# Binding a charged, ridged helical face: a nanobody against a Spo0E-family phosphatase

## The site and the starting interface

The target was an aspartyl-phosphate phosphatase of the Spo0E family from *Sulfobacillus*; the sequence below may be only one domain of it. The binder was a nanobody, a single antibody domain. Both chains are numbered sequentially from their first residue, so the positions do not follow an antibody numbering scheme.

Target sequence: MMSPLKSVAEYHRAIERIRILQGVLDTLAKMKGNMDPDVLAVSQEIDLYIVRVQQYWQSQCQKGAM

Starting nanobody: QVQLVESGGGLVQAGGSLRLSCAASGATSSLRLMTWFRQAPGKEREFVAAVQLDDGITTYLPSVKGRFTISRDNAKNTVYLQMSSLKPEDTAVYYCGGSKKKFGFGSKGYKYWGQGTQVTVSS

Folding the sequences together gives this model.
Amino acid sequence: MMSPLKSVAEYHRAIERIRILQGVLDTLAKMKGNMDPDVLAVSQEIDLYIVRVQQYWQSQCQKGAM
Amino acid sequence: QVQLVESGGGLVQAGGSLRLSCAASGATSSLRLMTWFRQAPGKEREFVAAVQLDDGITTYLPSVKGRFTISRDNAKNTVYLQMSSLKPEDTAVYYCGGSKKKFGFGSKGYKYWGQGTQVTVSS
Repeated sequence: MMSPLKSVAEYHRAIERIRILQGVLDTLAKMKGNMDPDVLAVSQEIDLYIVRVQQYWQSQCQKGAM
Repeated sequence: QVQLVESGGGLVQAGGSLRLSCAASGATSSLRLMTWFRQAPGKEREFVAAVQLDDGITTYLPSVKGRFTISRDNAKNTVYLQMSSLKPEDTAVYYCGGSKKKFGFGSKGYKYWGQGTQVTVSS
């Protein structure tokens, strides 16, 4: 379970991490197939970061800060 | 004009540890990404771990995460792969690759390669 994002800097690092992991996913899926455990694990990690980013946006919109 | 030299491979029993080194020389200021790949007989080179040289961010193949650690020594222009809890499935020639691009985890995107170092894990 990942901690919530607490700053704009953490948010930008999370966005960059998603882009990196998408690159890894694309490479692994081509080599090993979409059902490979490594491919599935990378896909799951991407999903966790996406949730953190969405939660950060929701908290910022509720506070009126963007 | 980048030269990469791998070292540290060998024969080790399952559960054992090895530390691989990749020494970079030449026009190393142009490198953005250094990556370990491995190749078992009859297979393509597989991404293992990478480090982005500007910010030190690391990325791992999930099946080695928690067992392998990639690191760098800026003073020596060297990247390491600390391998622990080794399994027979880890047996391969390990290659160090260098790229001018910040992203890219397939072997075809790398211009600079070392000669490889053999890692053999006996059961």

The structures and the rankings discussed here all came from computation; nothing was measured.

The site is a helical surface with two characters. Through its middle runs a mostly greasy strip: the target's Ile20, Gly23, Val24, Thr27 and Leu28. Around that strip sit charges of both signs, among them Glu16, Arg17, Arg19, Lys32, Asp38 and Glu45. A binder has to cover the strip with side chains that tolerate losing water, and meet each charge without setting like against like.

In the starting model, the binder's framework held one side. Glu46 formed a salt bridge with the target's Lys32, Lys65 paired with Glu45, Ser63 hydrogen-bonded to Asp38, and Leu61 and Pro62 packed nearby. CDR2 and CDR3 covered the rest: Thr58 and Thr59 near Arg17, Lys102 in a salt bridge with Glu16, and Phe103 and Phe105 over the greasy strip. Each round below changed two residues of the best design so far, and a pair was kept only if it was predicted to beat that design.

## The CDR3 aromatics and their CDR2 neighbors

The first round paired Phe103Lys with Phe105Arg. Phe103 had packed on the target's Ile20, and Phe105 on Ile20, Gly23 and Val24. The predicted verdict on the double mutant against the best design so far was worse, by a wide margin. The model gave no dependable placement for either new side chain. A likely reason is that two positive charges replaced two aromatic rings over a greasy surface, where they would have to give up water for little return.

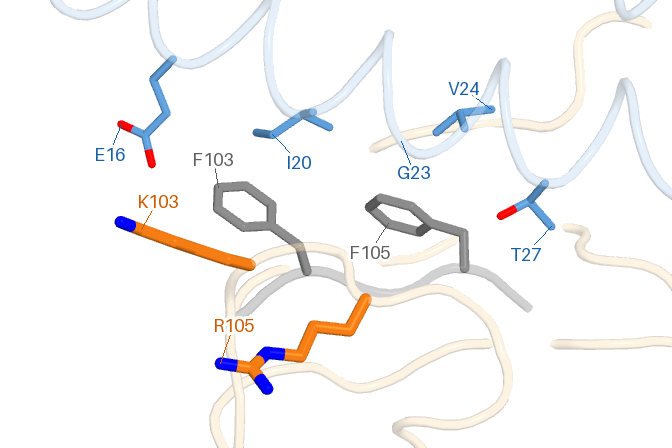
Phe103Lys and Phe105Arg laid onto the earlier design's pose, with old side chains in gray, new ones in orange and the target's Glu16, Ile20, Gly23, Val24 and Thr27 in blue. Throughout, dashed lines are the polar contacts of just the one model drawn; the text counts only contacts that most of the models share.

The next round combined Thr59Ser with Phe105Met. Thr59, in CDR2, had hydrogen-bonded to the target's Arg17 and packed on Ile20, while Phe105 still covered Ile20, Gly23 and Val24. Binding with this pair was predicted to worsen greatly. Again the modelled pose could not be trusted in detail. Methionine is greasy too, so hydrophobicity alone may not be enough at 105; the flat, rigid ring could matter, though the serine change cannot be separated from it.

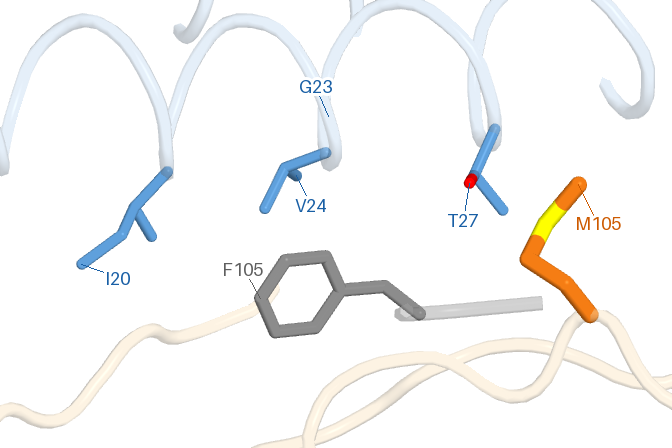
Phe105Met laid onto the earlier design's pose, beside the target's Ile20, Gly23, Val24 and Thr27.

Thr59Glu then came together with Gly106Ile. Thr59 had the contacts just described, and Gly106, in CDR3, only grazed the target's Thr27. With both mutations, the binder likely ranked far below the best design so far. No reliable contacts could be read from the model. Glutamate might have been expected to attract Arg17, so charge gives no ready explanation; the bulk that isoleucine adds in place of glycine is one possible cause.

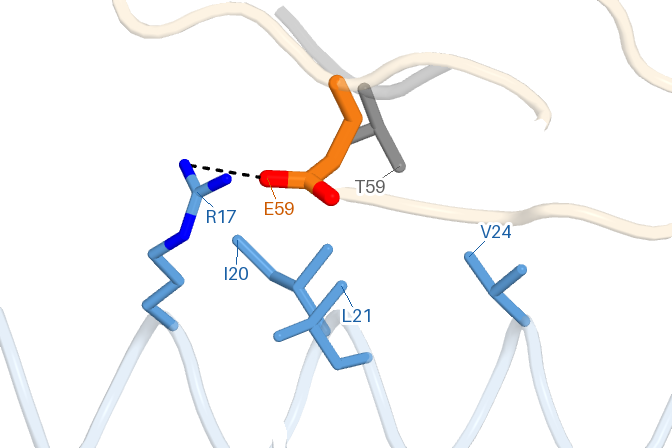
Thr59Glu in CDR2, with the target's Arg17, Ile20, Leu21 and Val24.

Asp55Tyr and Phe103Trp followed. Asp55, in CDR2, had no steady contact with the target, and Phe103 packed on Ile20. What this pair produced, where the target is concerned, was predicted to be much weaker binding. The placement was too uncertain to show what either new ring touched. Both mutations added bulk, and the site may not have had room for it, but which one did the harm is unknown.

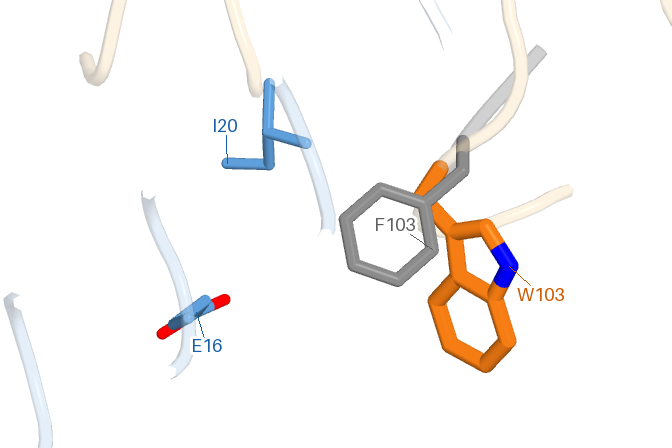
Phe103Trp laid onto the earlier design's pose, near the target's Glu16 and Ile20.

## Residues 57 and 103, between Arg17 and Glu16

The next pair was Ile57Phe and Phe103Tyr. Ile57, in CDR2, had made only slight contact with the target's Arg17 and Ile20, and Phe103 packed on Ile20 alone. Relative to the best design so far, the double mutant seemed to favor complex formation with the target, and it became the new best design in this prediction. Phe57 now packed on Arg17 and Ile20. Tyr103 hydrogen-bonded to Glu16 and packed on Glu16, Arg19 and Ile20. Gln52 gained packing on Ile20, while Thr59 shifted to Val24 and, like Thr58, lost its hydrogen bond to Arg17. The likely gain is aromatic surface at both positions, with a tyrosine hydroxyl suited to the charged edge. The two mutations were not tested apart.

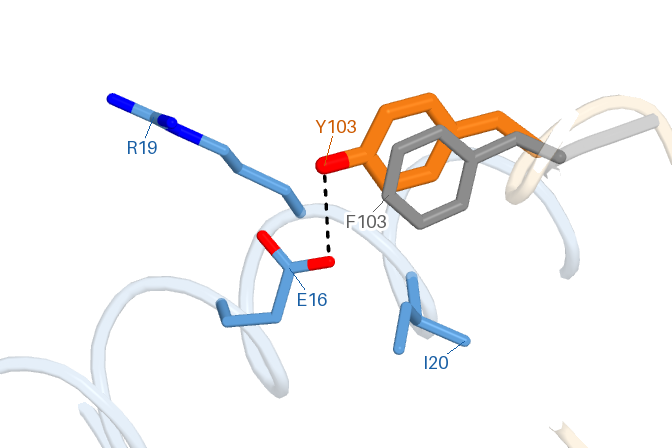
Phe103Tyr in CDR3, with the target's Glu16, Arg19 and Ile20.

Thr59Ser returned, this time with Tyr103Arg. Thr59 now packed on the target's Val24, and Tyr103 had the Glu16, Arg19 and Ile20 contacts just gained. The predicted call against the best design so far was worse, so neither mutation was carried forward. Arg103 did form a salt bridge with Glu16 and still packed on Arg19 and Ile20, while Ser59 kept only faint contact with Ile20, Leu21 and Val24. A plausible cost is the positive charge of Arg103 lying against the target's own Arg19.

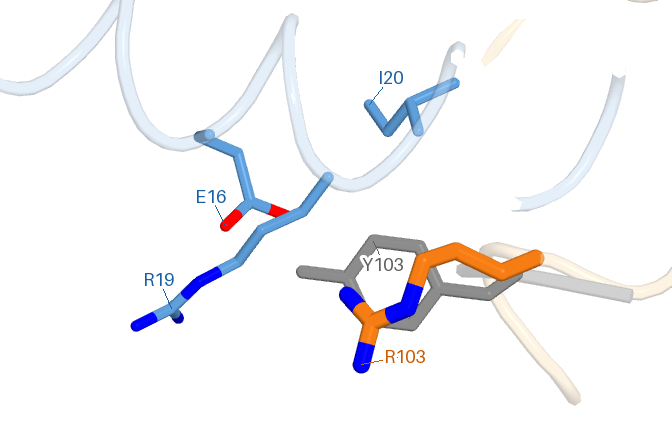
Tyr103Arg, with the target's Glu16, Arg19 and Ile20.

## The floor of CDR2 and the center of CDR3

Gln52Leu was joined by Lys100Ser. Gln52 packed on the target's Ile20, and Lys100, in CDR3, had no steady contact. Binding with the pair was predicted to worsen by a large margin. Leu52 still packed on Ile20, and Ser100 touched nothing steadily. Elsewhere, Thr59 lost Val24, Phe105 lost Thr27, and the binder's Asp55 came near Glu16, two negative charges together. Those side effects may explain the drop better than position 52 itself.

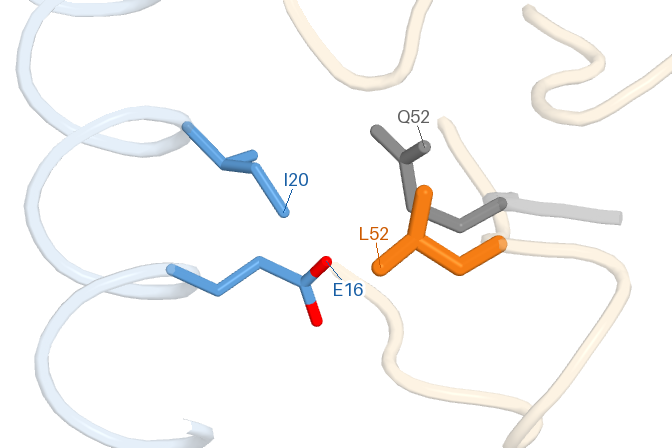
Gln52Leu in CDR2, with the target's Glu16 and Ile20.

Thr59Asn and Phe105Trp came next. Thr59 packed on the target's Val24; Phe105 packed on Ile20, Gly23, Val24 and now Thr27. With these mutations, the binder likely ranked far below the best design so far. The modelled pose was not firm enough to assign new contacts. Tryptophan is aromatic and greasy but larger than phenylalanine, so a limit on size at 105 is a fair guess, clouded by the more polar asparagine at 59.

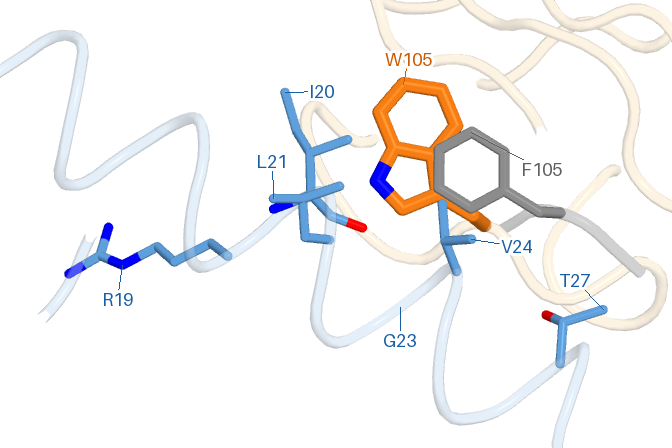
Phe105Trp in CDR3, with the target's Arg19, Ile20, Leu21, Gly23, Val24 and Thr27.

Two acids were then introduced together, Phe57Glu and Tyr103Glu. Phe57 had packed on the target's Arg17 and Ile20, and Tyr103 had bonded to Glu16 while packing on Arg19 and Ile20. What the pair produced at this target was, by prediction, weaker binding. Each new glutamate found a salt bridge, Glu57 with Arg17 and Glu103 with Arg19, and Thr58 and Thr59 regained hydrogen bonds to Arg17. Yet Lys102 lost its salt bridge with Glu16, and the packing of Gln52 on Ile20 and Thr59 on Val24 was gone. The new charge pairs probably did not repay the lost aromatic cover.

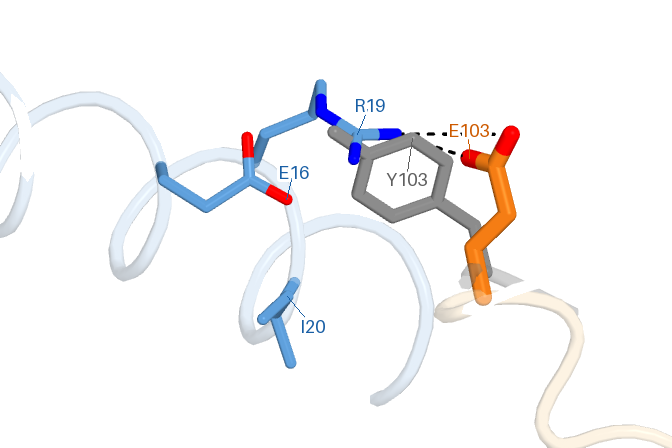
Tyr103Glu, with the target's Glu16, Arg19 and Ile20.

Phe57Ser was paired with Lys102Pro. Phe57 lay on the target's Arg17 and Ile20, and Lys102 held the salt bridge with Glu16. Relative to the best design so far, the double mutant seemed to disfavor complex formation strongly. The model did not settle on a trustworthy arrangement. Serine is too small to replace the ring and proline carries no charge to answer Glu16, so either loss could have contributed.

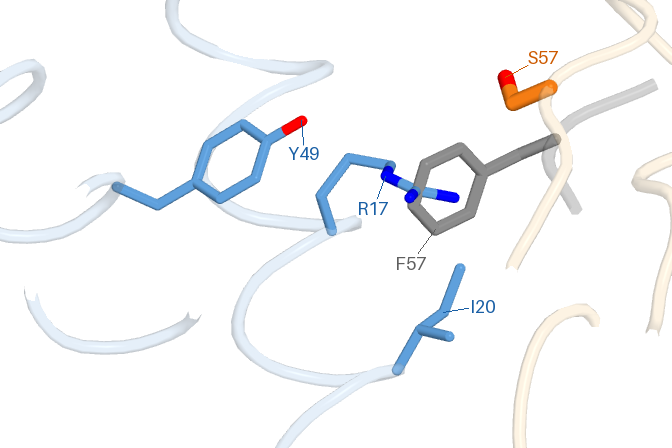
Phe57Ser in CDR2, with the target's Arg17, Ile20 and Tyr49.

## Rings, hydroxyls and gaps over the greasy strip

Phe57Tyr and Phe105Tyr kept an aromatic ring at both places. The old rings had covered the target's Arg17 and Ile20 from position 57, and Ile20, Gly23, Val24 and Thr27 from position 105. The computed verdict against the best design so far was worse. Tyr57 kept its contacts with Arg17 and Ile20; Tyr105 kept all of its own except Thr27. With the contacts so similar, the likeliest cost is burying an added hydroxyl against a greasy surface, perhaps at 105.

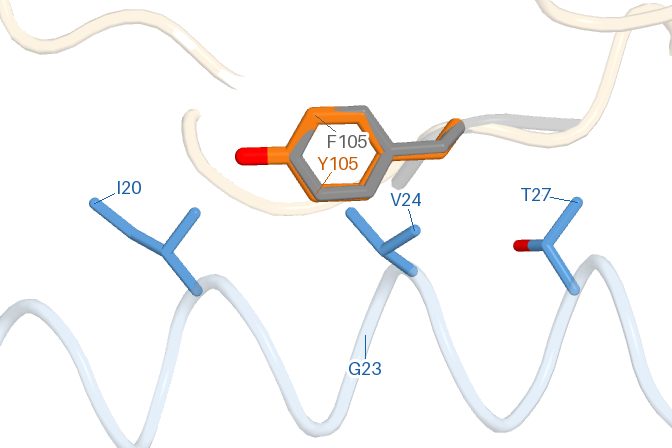
Phe105Tyr, with the target's Ile20, Gly23, Val24 and Thr27.

Thr59Tyr and Phe105Val reversed the sizes, large at 59 and small at 105. Thr59 had packed on the target's Val24, and Phe105 on the strip from Ile20 to Thr27. Binding with the two mutations was predicted to worsen sharply. No new contact could be assigned with confidence. Valine is hydrophobic but covers less surface than phenylalanine, which may leave the strip partly exposed; a crowded Tyr59 is an equally open possibility.

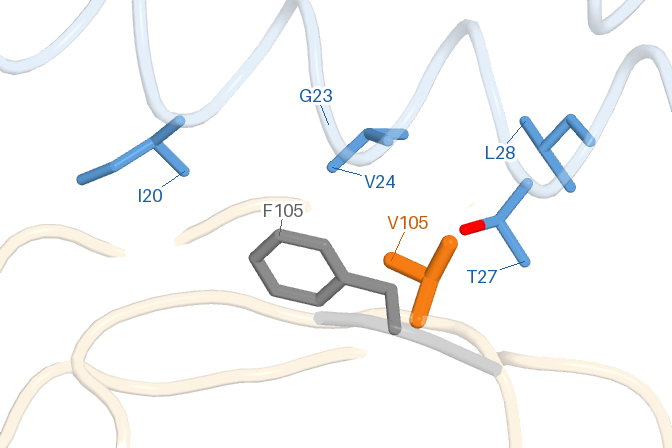
Phe105Val, with the target's Ile20, Gly23, Val24, Thr27 and Leu28.

Gln52Leu and Phe57Ser changed two CDR2 neighbors, both of which had packed on the target's Ile20, with Phe57 also on Arg17. With this pair, the binder likely ranked far below the best design so far. The pose was again too doubtful to read. Added grease at 52 would not be expected to replace the ring lost at 57.

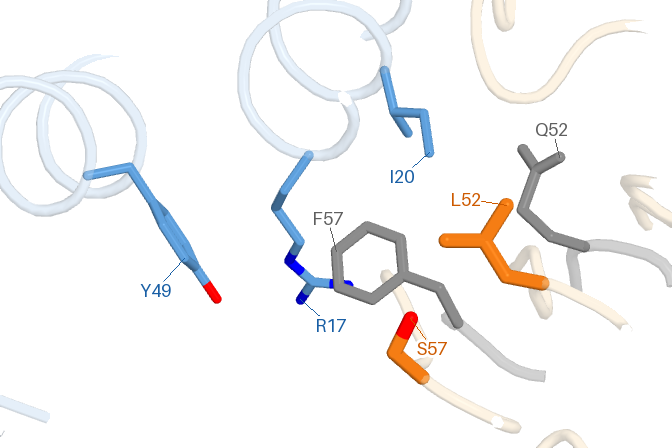
Gln52Leu and Phe57Ser, with the target's Arg17, Ile20 and Tyr49.

Phe57Ser appeared once more, with Gly106Arg. Phe57 had its usual contacts, and the backbone of Gly106 hydrogen-bonded to the target's Thr27. What the pair produced was predicted to be far weaker binding. Ser57 had no steady contact. Arg106 packed on Thr27 but came close to Lys30, a like charge. Thr58 and Thr59 recovered hydrogen bonds to Arg17, evidently without making up for the rest. The missing ring and the charge clash are both reasonable causes.

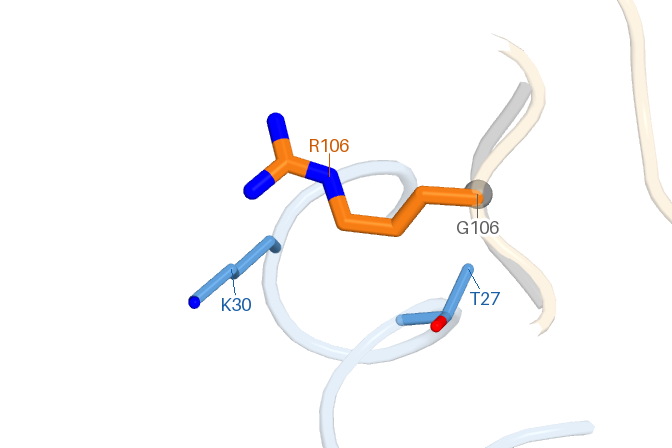
Gly106Arg in CDR3, with the target's Thr27 and Lys30.

Phe57Tyr was then combined with Phe105Gly. Phe57 had packed on Arg17 and Ile20, and Phe105 was the broad cover over Ile20, Gly23, Val24 and Thr27. Relative to the best design so far, the double mutant seemed to disfavor complex formation with the target. Tyr57 moved to the target's Arg13, packing there and hydrogen-bonding to it. Gly105 barely met the strip, and Tyr103 lost its contacts with Glu16. The simplest inference is that glycine has no side chain with which to cover the strip.

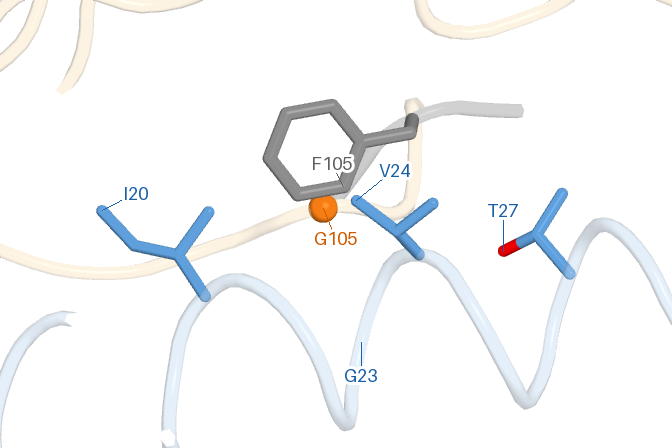
Phe105Gly, with the target's Ile20, Gly23, Val24 and Thr27.

Phe57Ser and Ser107Ala made the next pair. Phe57 had the same packing on Arg17 and Ile20, and Ser107, in CDR3, had no steady contact. The predicted verdict against the best design so far was worse. The binder also sat differently on the target: Ser57 lay loosely near Met35, and the backbone of Ala107 hydrogen-bonded to Asp47. Losing the ring at 57 may have loosened the original arrangement, but with the whole pose changed, contacts cannot be compared one for one.

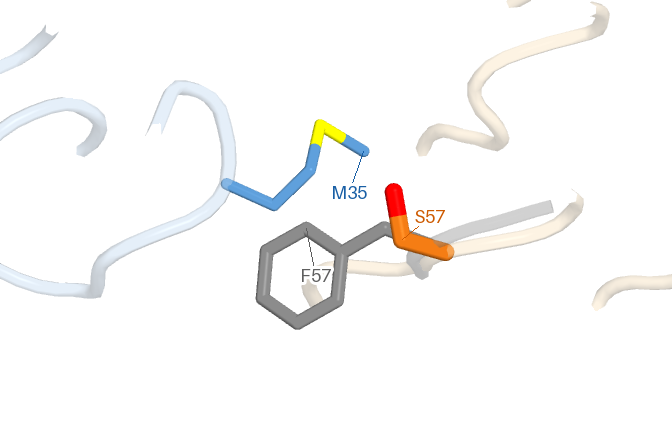
Phe57Ser, with the old binder laid onto the new pose and the target's Met35 drawn.

## CDR1 and the outer part of CDR3

Arg32Lys and Lys101Asn lay away from the target. Neither Arg32, in CDR1, nor Lys101, in CDR3, had made a steady contact with it. Binding with the two mutations was predicted to improve, and both were carried into the new best design. Neither Lys32 nor Asn101 gained a steady contact, so the interface does not explain the result. An indirect effect on the binder is possible, but nothing here shows one.

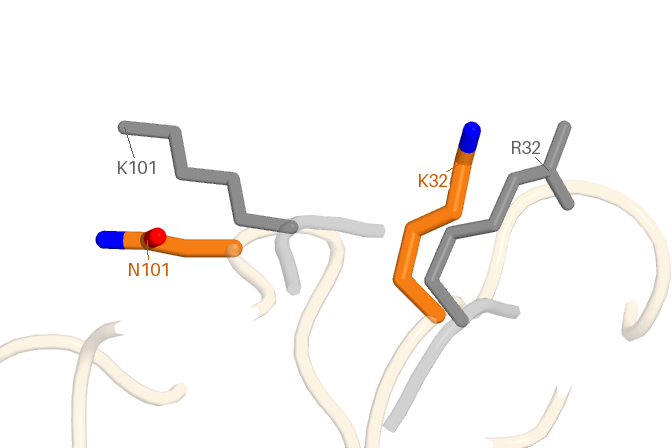
Arg32Lys and Lys101Asn, with no target residue near enough to be drawn.

## The final interface and what this target wants

That design was the overall best, predicted to rank far above the start. It carries Ile57Phe, Phe103Tyr, Arg32Lys and Lys101Asn, and its modelled interface is moderately confident.

Final nanobody: QVQLVESGGGLVQAGGSLRLSCAASGATSSLKLMTWFRQAPGKEREFVAAVQLDDGFTTYLPSVKGRFTISRDNAKNTVYLQMSSLKPEDTAVYYCGGSKNKYGFGSKGYKYWGQGTQVTVSS

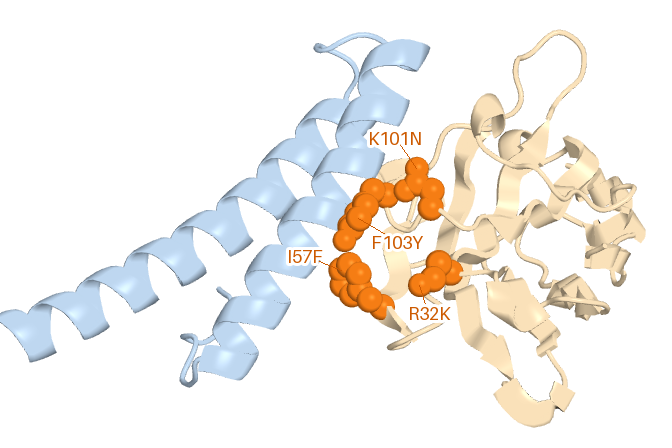
The whole final complex, with the target in pale blue, the binder in pale orange, and the side chains that differ from the start as orange spheres.

The predictions favor an aromatic center inside a charged frame. At 105, phenylalanine over Ile20, Gly23, Val24 and Thr27 was preferred to every replacement tried, whether charged, smaller, larger or hydroxylated. Each replacement came with a second mutation, so the trend is firmer than any single comparison. At 57, phenylalanine against Arg17 and Ile20 was favored; serine, glutamate and tyrosine all appeared in lower-ranked pairs. At 103, tyrosine suited the mixed setting of Glu16, Arg19 and Ile20, while lysine, arginine, glutamate and tryptophan came with losses.

Around that center, the predictions favor keeping threonine at 59, glutamine at 52 and glycine at 106, though their replacements were never tested alone. Lys102 is worth keeping for its salt bridge with Glu16. The framework contacts, Glu46 with Lys32, Lys65 with Glu45, and Leu61, Pro62 and Ser63 around Asp38, were never varied, so their value is inferred from the model only.

What to avoid follows from the same pattern: charge over the greasy strip, small side chains where a ring provides the cover, and a new salt bridge bought by giving up aromatic packing. Lys32 and Asn101 belong in the design on predicted rank, with their reason still open.